# A nanobody against the leucine- and alanine-rich helix of a MaoC-like domain

A leucine stood out from a helix rich in alanines, offering a hydrophobic knob with low, nonpolar ground around it. It belonged to the target, a MaoC-like domain-containing protein from Pseudomonadota, and the binder was a nanobody of 119 residues. All structures and binding outcomes described here were computational estimates, and none was measured.

Target sequence: MTLALVPYPPQVELTCGPVTSLDLALFAAASGDHNLLHLDPAAAQAAGFDRPVVHGMLTMAYTARLCSSHFGAGSVRALQTRFTGVAKLGDTVKIEARLARMEGAQAVYELSARAQGGGELMAGTARIERRSAA

Starting nanobody: EVQLLESGGGEVQPGGSLRLSCAASGFSVRTNVMSWYRQAPGKQREWVSVILPGGITVYAESVKGRFTISRDNAKNTLYLQMSSLRAEDTAVYYCAKIDVTPFSMRIYWGQGTLVTVKP

Modelled complex:
């Protein structure tokens, strides 16, 4: 099966942010990760960062949002990611998925997340399977 | 039933100070995410400050260093101490309770109290 014959787009993207102090506070409350590194500029500076650090799990949540918004709930069969950098308060995060190949009924997408004006935040793969029409 | 009642608004000169109060009922301010928002005429409602159940406070950049959010758990009351007030701080200020989980968010609003900073 060629990529042109499958209803899987060759590339999809989502832009999230800019990340606000409220976003980080609410994610801290929702996740239970209240580490001051994410909430307090002085704590971030003591840890060697110029601004509070965005939770890695929030970046993962953005990745899940890209997949669900483009492919539908329940379409993600596997998601493997590696964090390669950190986003900071005020960053805009661009998530991209590029169709790499088909493996049987599943589309394999290569994932990346980048901070606008910054480096890579995350790389990985997603295995997507849409339900076919009955 | 969640109820939030703001008070303390009024007219103030630039550089002045006000303290807003929000009397809460139907829940405990100690164990909930509490926040202040504001809405200037013709503008969208914007976030001002939040206090988490553990006491951590976070501020919008435009008010950091000038505003202090706090609470009195015994009186079940949220406060916003505003100082060094500017014309752009003129707005209706709203107390908010934010219910947040990994899966959902809901905001309960008070009726608002007007703050006017006049020359």
């Amino acid at each position: 099966m060629t990529l042109a014959l499958v209803p899987y787009p060759p590339q999809v993207e989502l832009t999230c942010g800019p990340v606000t102090s409220l976003d980080l506070a609410l994610f801290a409350a929702a996740s239970g990760d209240h580490n001051l590194l994410h909430l307090d500029p002085a704590a971030a500076q003591a840890a060697g960062f110029d601004r509070p650090v965005v939770h890695g799990m929030l970046t993962m949540a953005y990745t899940a949002r890209l997949c669900s918004s483009h492919f539908g709930a329940g379409s993600v069969r596997a998601l493997q990611t590696r964090f390669t950098g950190v986003a900071k308060l005020g960053d805009t995060v661009k998530i991209e998925a590029r169709l790499a190949r088909m493996e049987g009924a599943q589309a394999v997408y290569e994932l990346s997340a980048r901070a606008q004006g910054g480096g890579e935040l995350m790389a990985g793969t997603a295995r997507i399977e849409r339900r076919s029409a009955a | 039933e969640v109820q939030l009642l703001e008070s303390g608004g009024g007219e103030v000169q630039p550089g002045g100070s006000l303290r807003l109060s929000c009397a809460a009922s139907g829940f405990s301010v100690r164990t909930n995410v509490m926040s202040w928002y504001r809405q200037a005429p013709g503008k969208q409602r914007e976030w001002v400050s939040v206090i988490l159940p553990g006491g951590i406070t976070v501020y919008a950049e435009s008010v950091k260093g000038r505003f202090t959010i706090s609470r009195d758990n015994a009186k079940n009351t949220l406060y916003l101490q505003m100082s060094s007030l500017r014309a752009e701080d003129t707005a209706v200020y709203y107390c908010a309770k934010i219910d947040v989980t990994p899966f959902s968010m809901r905001i309960y609003w008070g009726q608002g109290t007007l703050v006017t900073v006049k020359p």

Residues were numbered sequentially along each chain, without an antibody numbering scheme. In the starting model, Ile98 of the binder's CDR3 loop rested on that leucine, target Leu26, while Val100 lay against target Ala29 and Ala30, and Pro102 against Ala30. In CDR2, Ile56 met target Leu36 and Leu39, and Val58 met target Ser21 and Ala25. Framework Trp47 covered target Leu22. Each variant was made from the best design so far, the current lead, and compared with it.

## Along the helix from Ser21 to Leu26

After V58D, predicted binding fell far below that of the starting design. Valine had fitted against target Ser21 and Ala25, whereas the aspartate variant could not be placed reliably on the target. Burying a charge beside an alanine methyl group was a likely cost.

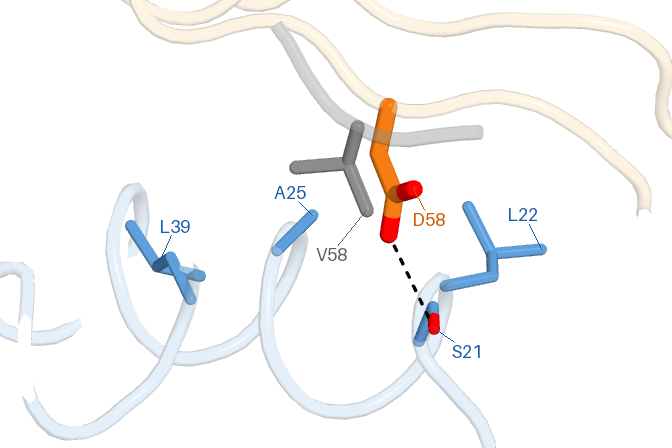
V58D is shown with target Ser21, Leu22, Ala25 and Leu39, with the old side chain in gray, the new one in orange and target residues in blue. In every panel, a dashed line is a polar contact in that particular model; the discussion ignores those that don't recur across predictions.

Owing to I98L, the modelled complex weakened. Isoleucine had pressed against target Leu26, and with leucine the binding arrangement became uncertain. Since the two side chains are isomers, the position of the branch probably mattered.

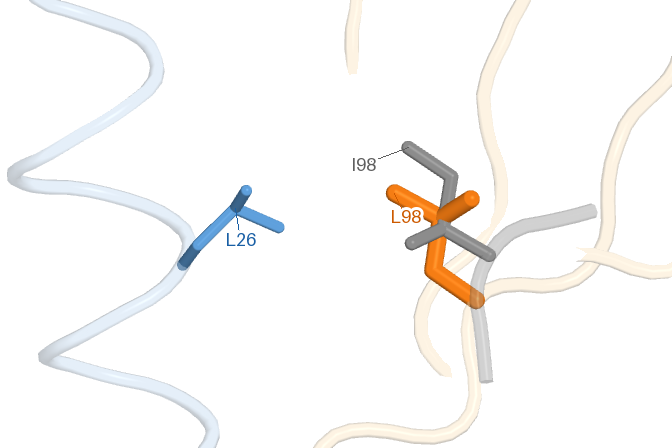
I98L is shown beside target Leu26.

With M105L in CDR3, predicted affinity held about level. Methionine and leucine both only grazed target Leu26, which suggested that little rested on that contact. Binder Pro102 also lost its packing against target Ala30 at no evident cost. The change was not carried forward.

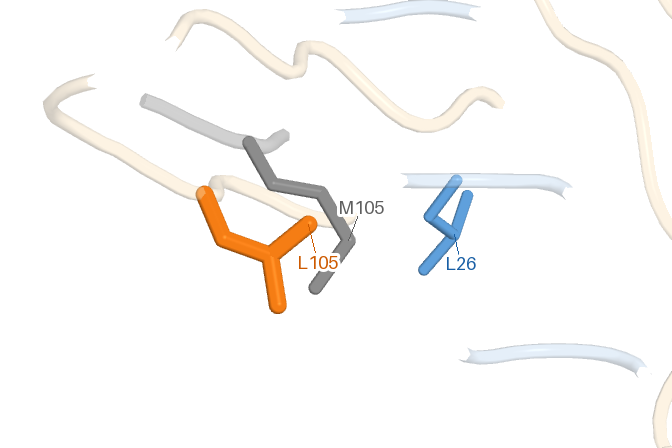
M105L is shown beside target Leu26.

## Around Ala25, Ala29 and Ala30

The computed outcome of V33P, I98N and P102E together was a large loss of binding. Val33 in CDR1 had brushed target Leu26 and Ala29, while Ile98 and Pro102 had covered Leu26 and Ala30, respectively. No dependable complex emerged for the variant. Polar groups facing nonpolar surface could have been responsible, as could a proline distorting CDR1.

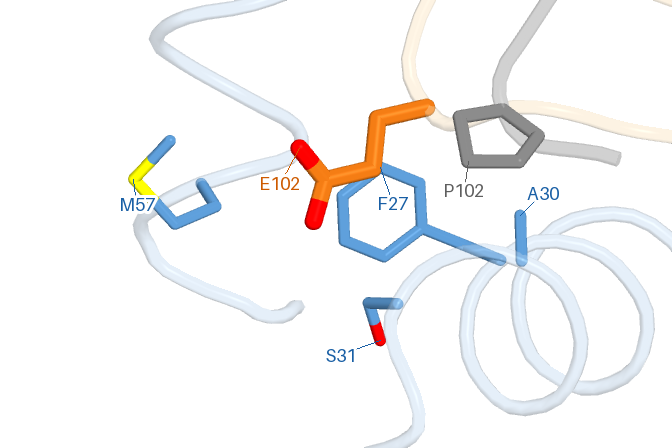
P102E is shown with target Phe27, Ala30, Ser31 and Met57.

The variant with I56L and V100M was predicted to bind far worse and was dropped. Ile56 had lain against target Leu36 and Leu39, and Val100 against Ala29 and Ala30, but their replacements had no trustworthy placement. Both changes kept hydrophobic character while giving up a branch next to the backbone, which pointed to shape as the problem.

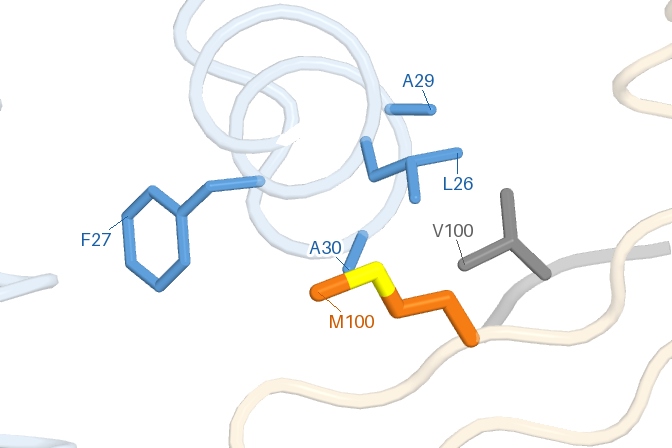
V100M is shown with target Leu26, Phe27, Ala29 and Ala30.

For the variant with T101L and P102Q, binding was expected to deteriorate sharply. Thr101 had skimmed target Ala30 and Pro102 had sat against it, and afterward the model found no convincing fit. Added bulk at 101 or a polar, flexible residue at 102 may have unsettled the loop.

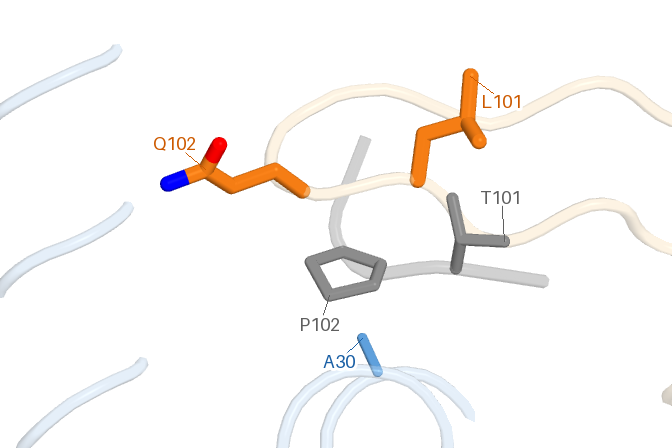
T101L and P102Q are shown near target Ala30.

According to the model, V58S moved binding far below that of the current lead, still the starting design. Valine's contacts with target Ser21 and Ala25 gave way to an unresolved interface. Because neutral serine failed as aspartate had, lost nonpolar packing seemed a better common explanation than charge.

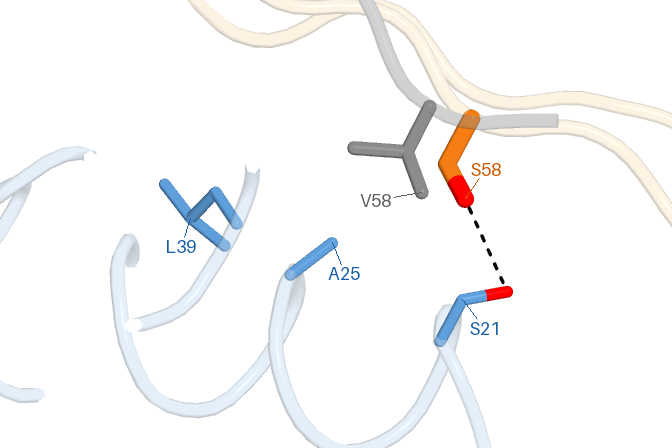
V58S is shown with target Ser21, Ala25 and Leu39.

Owing to V33L and V100M, the predicted complex weakened greatly. Val33 had lightly touched target Leu26 and Ala29, and Val100 had covered Ala29 and Ala30. The variant had no well-defined position, perhaps because longer side chains crowded the helix. Methionine at 100 had now appeared in two losses, though never alone.

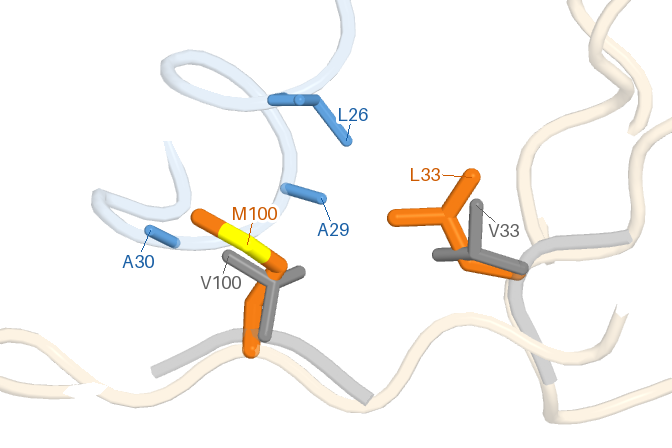
V33L and V100M are shown with target Leu26, Ala29 and Ala30.

## CDR2 and the loop beyond the helix

When G54K was put into the binder, predicted affinity rose, and this variant became the current lead. Glycine had made no lasting contact, whereas lysine lay against His34 in a target loop. Its long side chain plausibly extended the interface by reaching the histidine ring.

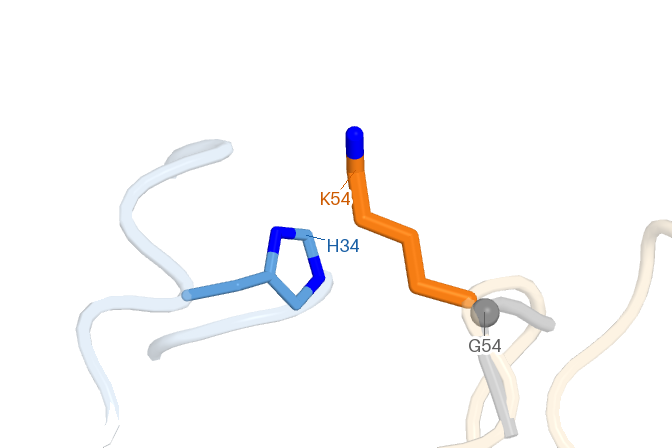
G54K is shown beside target His34.

The modelled result of L52H with K54H was a large loss of engagement. Leu52 had rested on target Ala25 and Lys54 on His34, and the two histidines left no credible bound arrangement. A rigid, polar ring may have suited the alanine patch poorly, although removal of the lysine could also have contributed.

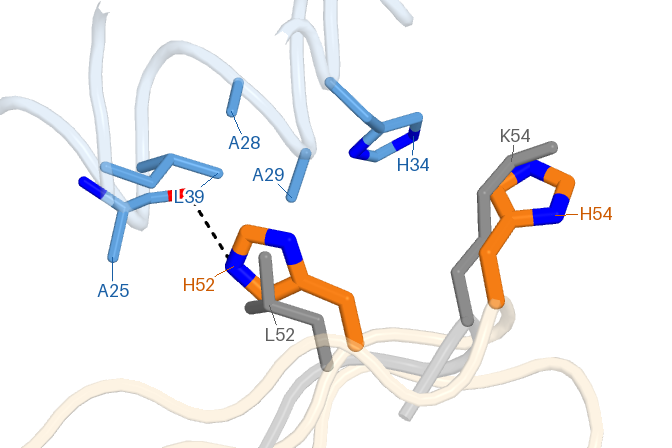
L52H and K54H are shown with target Ala25, Ala28, Ala29, His34 and Leu39.

## The tip of CDR3

The variant combining T101S, P102L and S104P was predicted to bind better and was kept as the current lead. In the preceding lead, Thr101 and Pro102 had only grazed target Ala30, and Ser104 had made no steady contact. None of the new residues touched the target consistently, but binder Met105 now settled against target Leu26. The gain may therefore have come indirectly, through loop shape, and no single change could be credited.

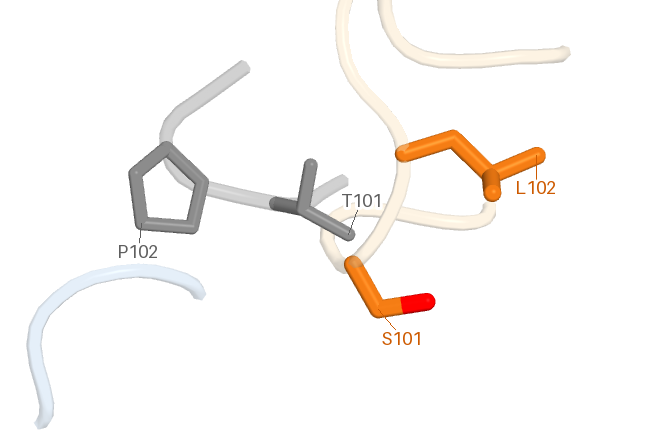
T101S and P102L are shown with the old binder laid onto the new pose and no target residue near enough to be drawn.

## The surface over Leu22 and Ala25

For the variant with V50F, L52Y and M105L, computed binding deteriorated severely. The original residues had met target Leu22, Ala25 and Leu26, respectively, and the new combination yielded no reliable complex. Two aromatic rings may have overfilled the space against the helix. M105L had been neutral earlier, but that was before methionine gained its closer contact.

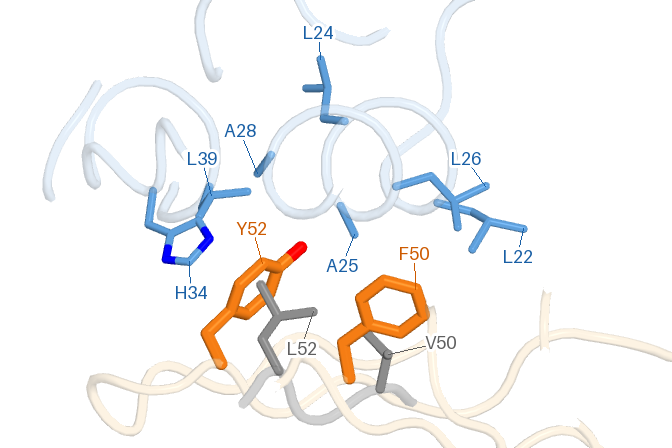
V50F and L52Y are shown with target Leu22, Leu24, Ala25, Leu26, Ala28, His34 and Leu39.

After L52N, V58L and I98L, modelled binding dropped far below that of the current lead. Leu52 had contacted target Ala25, Val58 had contacted Ser21 and Ala25, and Ile98 had contacted Leu26, but the variant's placement was uncertain. I98L had already been unfavorable alone, and a polar amide at 52 or extra bulk at 58 may have added to the cost.

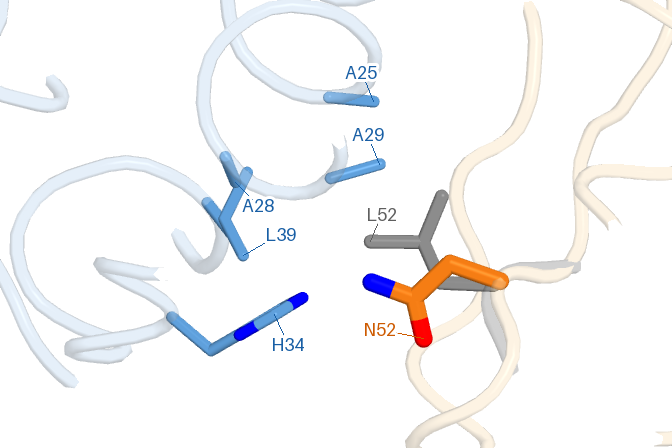
L52N is shown with target Ala25, Ala28, Ala29, His34 and Leu39, with the variant laid onto the earlier design's pose.

## Leu26 and its surroundings

Owing to V100P and M105R, the predicted complex strengthened, and both changes entered the current lead. Proline kept valine's contacts with target Ala29 and Ala30 and added Leu26. Arginine preserved methionine's packing against Leu26 and formed a salt bridge with target Asp23. A compact ring seemed to suit the shallow alanine surface, while arginine offered both a nonpolar stem and a complementary charge. Their separate contributions were not isolated.

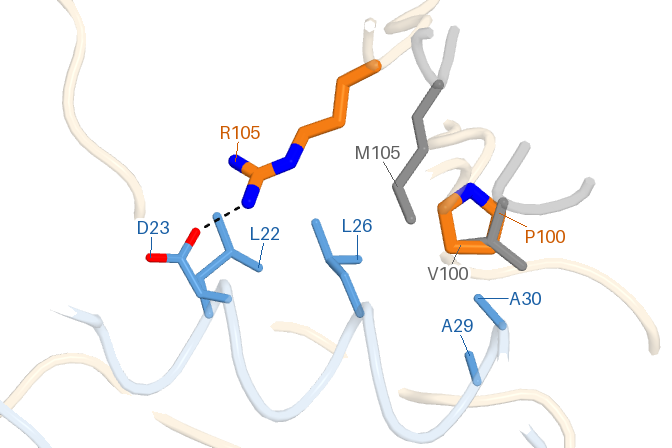
V100P and M105R are shown with target Leu22, Asp23, Leu26, Ala29 and Ala30.

When K54F and I98V were introduced, predicted affinity fell steeply, and the pair was discarded. Phenylalanine still met target His34 and valine still met Leu26, so the contacts did not explain the loss.

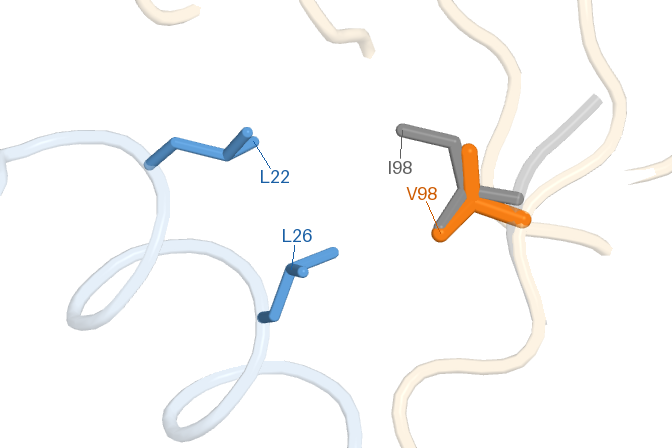
I98V is shown with target Leu22 and Leu26.

## The interface as a whole

The best design overall carried G54K, V100P, T101S, P102L, S104P and M105R. It was predicted to bind far better than the starting nanobody, with a confidently modelled interface.

Final nanobody: EVQLLESGGGEVQPGGSLRLSCAASGFSVRTNVMSWYRQAPGKQREWVSVILPKGITVYAESVKGRFTISRDNAKNTLYLQMSSLRAEDTAVYYCAKIDPSLFPRRIYWGQGTLVTVKP

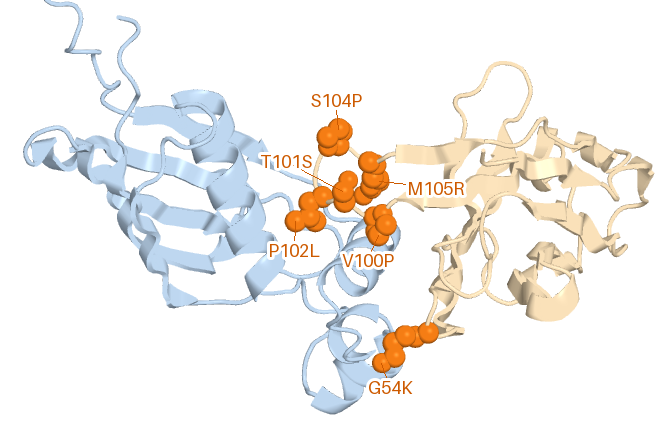
The whole final complex is shown with the target in pale blue, the binder in pale orange and the side chains that differ from the start as orange spheres.

The predictions favored a closely fitted nonpolar center. Binder Trp47 and Val50 covered target Leu22, Leu52 met Ala25, and Ile98 met Leu26, where even leucine was a poorer substitute. A compact residue at 100, proline in the best design, spanned target Leu26, Ala29 and Ala30. Valine remained the preferred residue at binder position 58, although it was not among the final model's main contacts.

Around that center, the predictions favored long, positively charged side chains: Lys54 against target His34, and Arg105 reaching across target Leu26 to Asp23. Binder Ile56 added packing against target His34 and Leu39, and Phe103, which was never varied, lay against target Arg65. Ser101, Leu102 and Pro104 were favored as a set, possibly for the shape they gave CDR3.

The clearest changes to avoid were polar or charged residues at 58 and leucine at 98. With less certainty, because they appeared only in combinations, the predictions also disfavored aromatic rings at 50, 52 and 54, polar residues at 52 and 98, and methionine at 100.